# Side-chain preferences of a minibinder against a Dickeya NIPSNAP family protein

A methionine projects from a helix of the target, a NIPSNAP family protein from Dickeya, into a hydrophobic patch bordered by charged and polar strand residues. An 83-residue helical minibinder is modelled against this site. All structures and binding effects described here are computed estimates that await experimental confirmation.

Target sequence: MMSVFQLRTYTLKTAAAASQYAEIWYRHIESLKLFHIATHGVFRPQENDRQVVALVSYADGVDIQATTLAYMSSDAFHADMAGFEMAMIENVEETQLVALPASPLQ

Starting binder: MTAEEVLAEFLAINRRHKNSKITTMVFIVQGLADAGYETEEELEEAAEDGRRLFRKNYPAELAAERIEAFEKLVEYVREQIRS

The predicted pose of the binder on its target:
Amino acid sequence: MMSVFQLRTYTLKTAAAASQYAEIWYRHIESLKLFHIATHGVFRPQENDRQVVALVSYADGVDIQATTLAYMSSDAFHADMAGFEMAMIENVEETQLVALPASPLQ
Amino acid sequence: MTAEEVLAEFLAINRRHKNSKITTMVFIVQGLADAGYETEEELEEAAEDGRRLFRKNYPAELAAERIEAFEKLVEYVREQIRS
């Protein structure tokens, strides 16, 4: 059984919104577990202060889009987002990845 | 259409076009639905921002289809303001 990885790059309207959203990701790490989504890293790009980057994974065979919609519709997600204006998020790039055999993450 | 109904339509649209980019659409839809508007002018400003984001994030044909569904949410919210 192989995990499917996803690299997510969030672009926010402002650097302040990106900093705020980066702190929300501390809560997302825990709430994502309710949907069996593991977080492997959350990062800030050094040369773009309007972005947050997260590496997550799903169990093999998961319908990623349906799971994402279910998670983002959940009480847990909305509790994470309390006080944050969702419209500050301009774009989320979503790249699905399969680990190479020698990769430390599997 | 409610936010929930529009998002279900977006999932269907994505599957027809073999598009996997759903997270952006959810933020745009929920951002409009959750903001709470006092006036129709506030709603129209938010709606135009949403349309701009769809055009920025998708090729023109794909953006137009999503905006069409998004307009149904905008009308739903407008009716709530008018109530």

The methionine, target M72, meets T23, V26 and F27 on the binder's second helix. The first helix lies against target Q65 and L69, and the third reaches target K13 and E90. Each variant is compared with the reference, the best design up to that point.

## 1. R15->K

R15->K, in the binder's first helix, leaves the ranking essentially unchanged and is not retained. Lysine forms the same salt bridge to target D63 as arginine, suggesting that either cation suits this position.

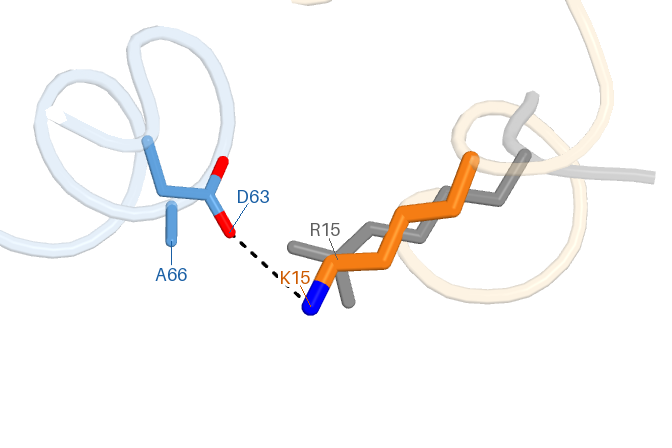
Binder R15->K beside target D63 and A66, with the old side chain in gray, the new one in orange and target residues in blue. Throughout, dashed lines are the polar contacts of just the one model drawn; the text goes by what most predictions agree on, which may be fewer bonds.

## 2. L11->M

With L11->M, also in the first helix, the modelled interface neither improves nor deteriorates, and leucine stays. Methionine still touches target Q65 and exchanges A66 for L69. Backbone hydrogen bonds from binder N19 to target Q65 and binder I22 to target E94 disappear without evident cost.

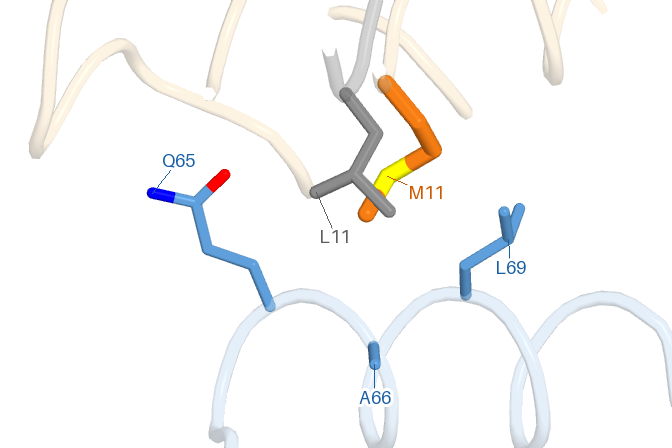
Binder L11->M with target Q65, A66 and L69.

## 3. F27->P

The second-helix mutation F27->P is predicted to destabilize the complex severely. Phenylalanine nestles among target Y10, M72, F77, M81, M86, I89 and V92, whereas proline reaches only M72, M86 and I89. An underfilled pocket is the likely cause, perhaps compounded by proline's tendency to distort helices.

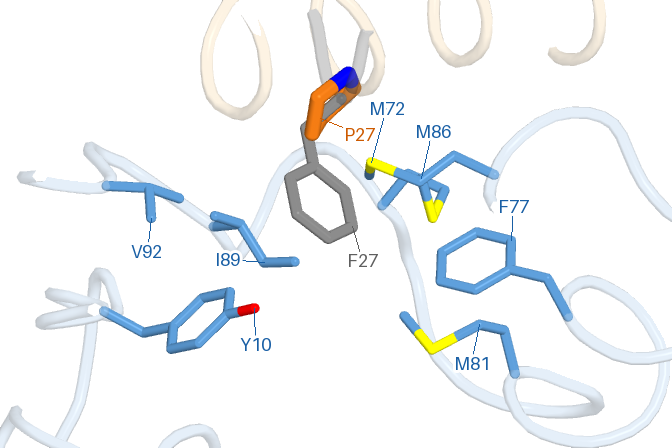
Binder F27->P among target Y10, M72, F77, M81, M86, I89 and V92.

## 4. T23->E

T23->E, at the start of the second helix, ranks level with the reference and is set aside. Threonine hydrogen-bonds to target R8 and E94. Glutamate forms a salt bridge with R8 and a hydrogen bond to target Y10, but brings its negative charge near E94, so attraction and repulsion may cancel.

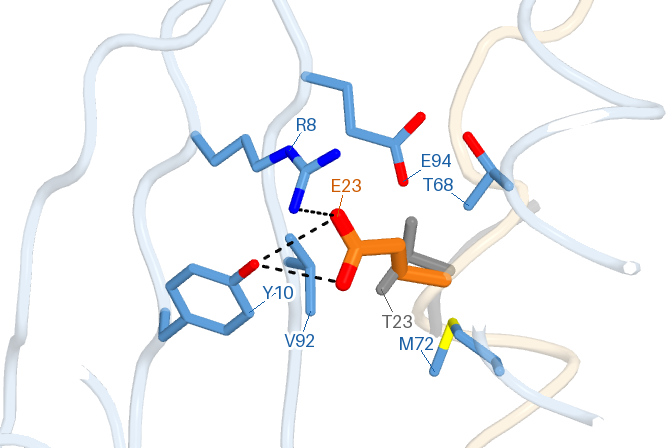
Binder T23->E with target R8, Y10, T68, M72, V92 and E94.

## 5. D34->E

The modelled interface improves with D34->E, farther along the second helix, and this variant becomes the reference. Aspartate only grazes target H78 and M86. Glutamate, longer by a methylene group, hydrogen-bonds to H78, while binder Q30 gives up its own bond to that histidine. The added reach plausibly provides a better-placed partner.

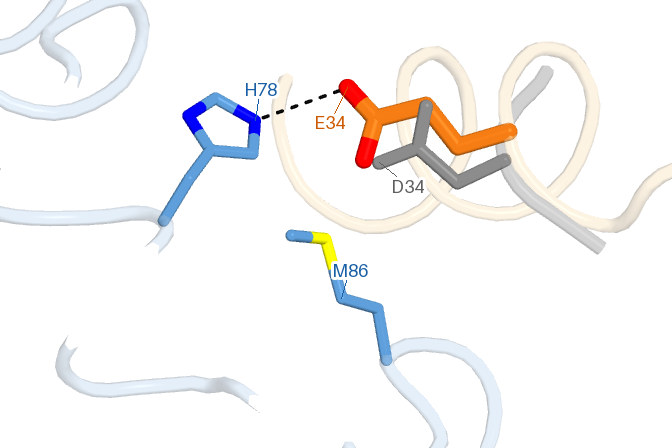
Binder D34->E beside target H78 and M86.

## 6. T23->Y

The T23->Y variant ranks worse. Tyrosine keeps the hydrogen bond to target R8 and adds packing against R8, T68 and E94, but loses the side-chain hydrogen bond to E94. Because glutamate loses that bond without penalty, the bulky, rigid ring is the more likely difficulty.

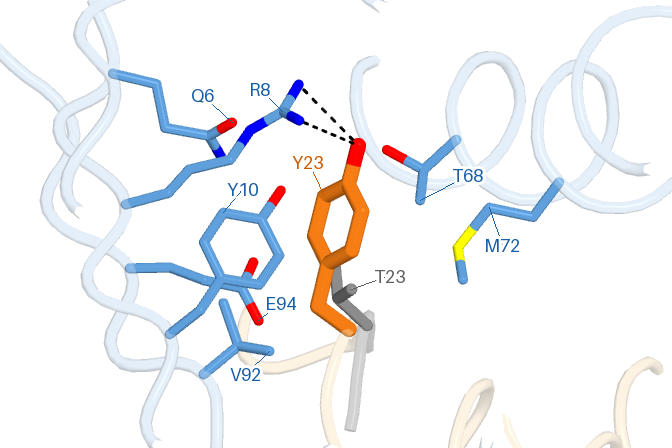
Binder T23->Y with target Q6, R8, Y10, T68, M72, V92 and E94.

## 7. T23->L

T23->L has little effect on predicted stability, so threonine remains. Leucine cannot make the side-chain hydrogen bonds to target R8 and E94, but it rests against both, as well as T68, M72 and V92, and the backbone bond to E94 persists. Packing appears able to compensate for polar contacts here.

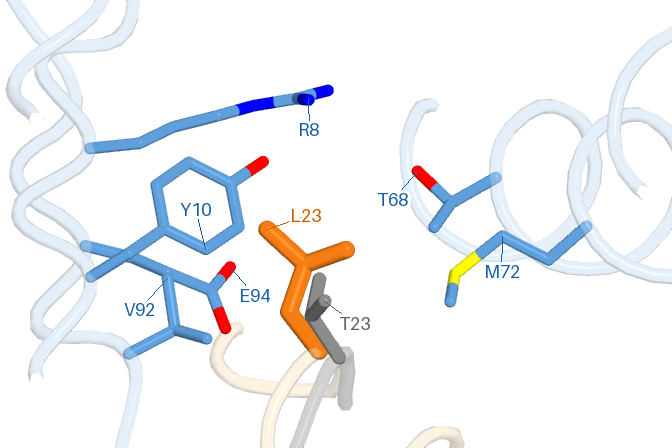
Binder T23->L among target R8, Y10, T68, M72, V92 and E94.

## 8. R15->K

Repeated in the binder carrying E34, R15->K again ranks about the same and is not kept. This time lysine has no lasting contact with the target, which suggests that arginine's salt bridge to target D63 contributes little.

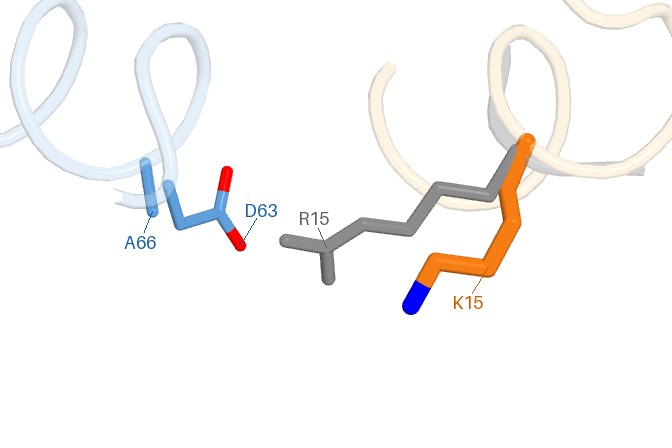
Binder R15->K with target D63 and A66.

## 9. F27->R

With F27->R, the modelled interface deteriorates sharply. Of the pocket surrounding phenylalanine, arginine contacts only target I89, and the salt bridge from binder D49 to target K13 is also lost. A charged group is costly to bury among nonpolar side chains, which probably explains the vacated pocket.

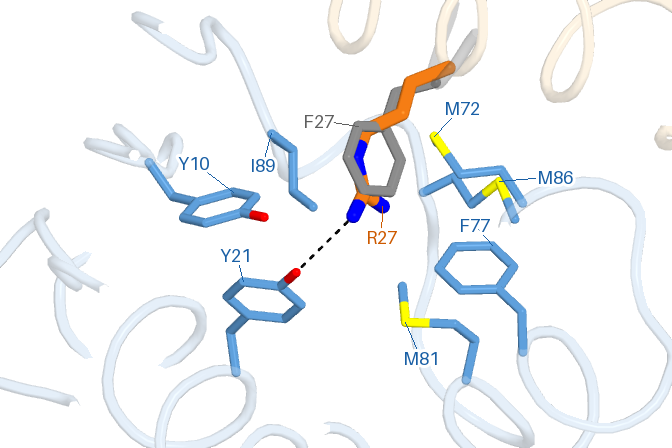
Binder F27->R with target Y10, Y21, M72, F77, M81, M86 and I89.

## 10. N14->L + T23->Q

Together, N14->L + T23->Q are predicted to destabilize the complex. In the first helix, leucine replaces asparagine's side-chain hydrogen bond to target Q65 with a backbone bond and touches target L69. Binder L7, L11 and R15 meanwhile lose their respective contacts with target L69, Q65 and D63. Glutamine hydrogen-bonds to target Y10 and E94, but not R8. Disturbance of the first helix may be responsible, although neither mutation is tested alone.

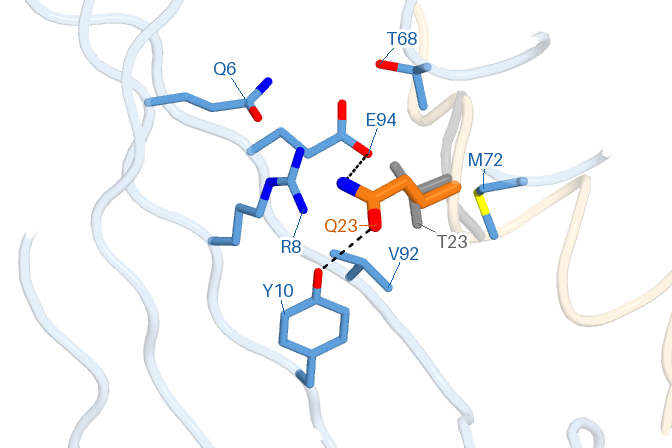
Binder T23->Q with target Q6, R8, Y10, T68, M72, V92 and E94.

## 11. V26->I

The ranking holds steady with V26->I in the second helix, and valine is kept. Isoleucine extends the contact with target M72 to T68 and L69. The contacts do not explain why this broader packing brings no benefit.

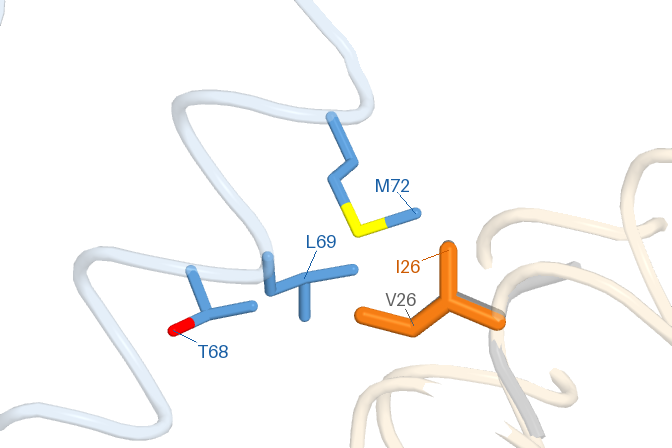
Binder V26->I beside target T68, L69 and M72.

## 12. K21->Q

K21->Q, in the loop before the second helix, is predicted to stabilize the complex and joins E34 in the reference. Lysine's salt bridge to target E93 and hydrogen bond to N91 give way to packing against target E94 and a hydrogen bond to its backbone. Binder S20 also gains a bond to target Q96. The neutral amide may seat the loop better along the strand, since backbone groups are less mobile partners than exposed charged side chains.

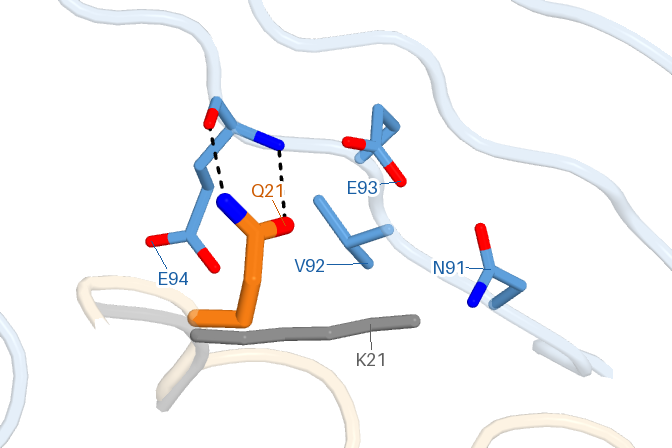
Binder K21->Q alongside target N91, V92, E93 and E94.

## 13. Q21->N + F27->I

The combination Q21->N + F27->I ranks worse. Asparagine preserves glutamine's contacts with target E94, whereas isoleucine retains target M86 and I89 but loses M72, F77, M81 and V92. Incomplete filling of the pocket is the likelier cause, though the paired mutations cannot be separated.

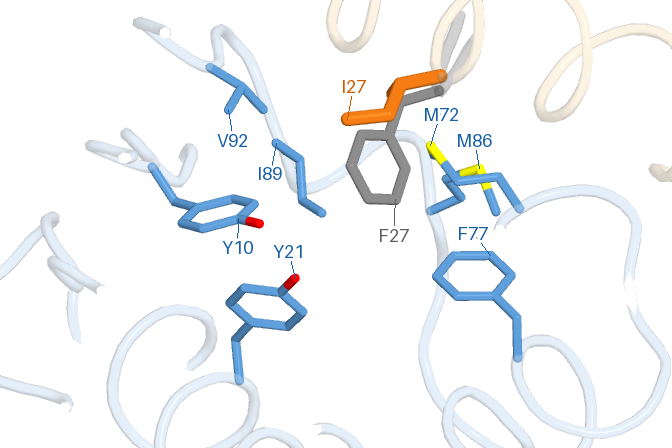
Binder F27->I with target Y10, Y21, M72, F77, M86, I89 and V92.

## 14. L11->N

L11->N is predicted to destabilize the complex greatly. Asparagine still touches target L69 but no longer Q65, and the hydrogen bonds from binder N14 and N19 to Q65 vanish, as does that from binder S20 to target Q96. Since methionine is tolerated, a sizeable nonpolar side chain seems necessary to hold the first helix in place.

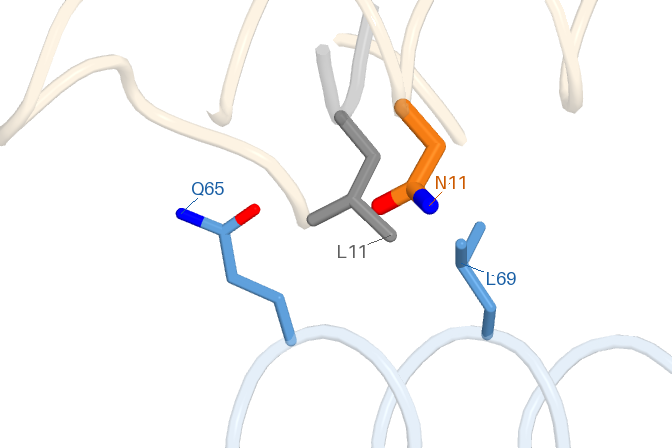
Binder L11->N beside target Q65 and L69.

## 15. T23->Y

When T23->Y is made in the binder carrying Q21, the modelled interface again deteriorates. Tyrosine once more keeps the hydrogen bond to target R8 and trades the side-chain bond to E94 for wider packing. The repetition supports the inference that a large ring fits poorly here.

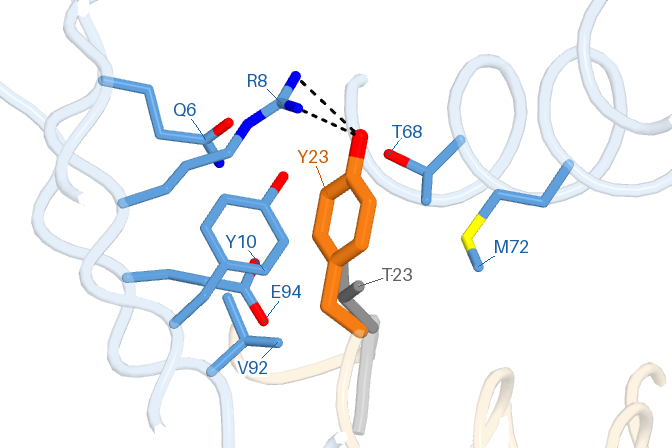
Binder T23->Y among target Q6, R8, Y10, T68, M72, V92 and E94.

## 16. Q30->Y + L53->K

The variant Q30->Y + L53->K ranks better, and both mutations are carried forward. In the second helix, tyrosine exchanges glutamine's hydrogen bond to the target M72 backbone for packing against M72, H78 and M86. In the third, lysine keeps leucine's contact with target E90 and adds hydrogen bonds to the backbone of target A87 and I89, despite approaching the like-charged K13. Binder R52 gains a salt bridge to target E90. Either aromatic cover at the pocket rim or the new polar contacts could account for the gain.

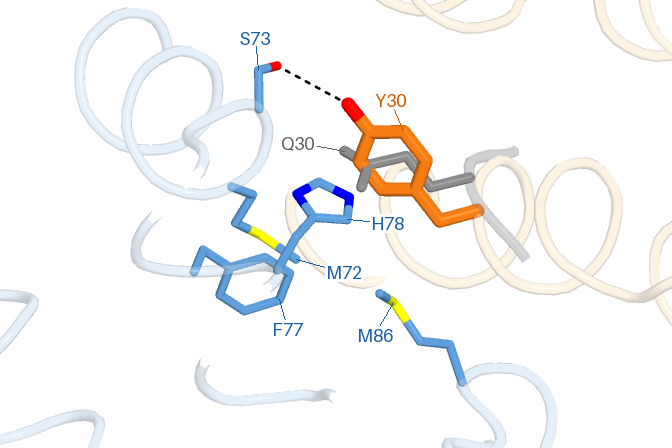
Binder Q30->Y with target M72, S73, F77, H78 and M86.

## The resulting design and the target's preferences

The best design carries K21->Q + Q30->Y + D34->E + L53->K. It ranks far better than the starting binder, and its interface is predicted with confidence.

Final binder: MTAEEVLAEFLAINRRHKNSQITTMVFIVYGLAEAGYETEEELEEAAEDGRRKFRKNYPAELAAERIEAFEKLVEYVREQIRS

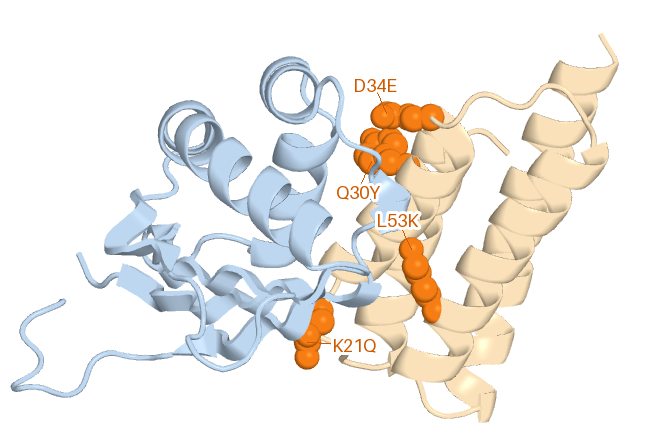
The whole final complex, with the target in pale blue, the binder in pale orange and side chains that differ from the start as orange spheres.

The predictions favor a binder anchored by nonpolar side chains at positions 27 and 11. Phenylalanine at 27 fills the pocket around target M72, while leucine or methionine at 11 lies against target Q65 and L69. Around these anchors, they favor polar groups with suitable reach: glutamine at binder position 21 for the target E94 backbone, and glutamate at 34 for target H78. Tyrosine at 30 and lysine at 53 are supported only as a pair.

Binder position 23 accepts threonine, glutamate or leucine, and the conservative exchanges at 15 and 26 make little difference. The predictions most strongly disfavor proline or arginine at 27 and asparagine at 11. They also argue against tyrosine at 23 and against the combinations N14->L + T23->Q and Q21->N + F27->I.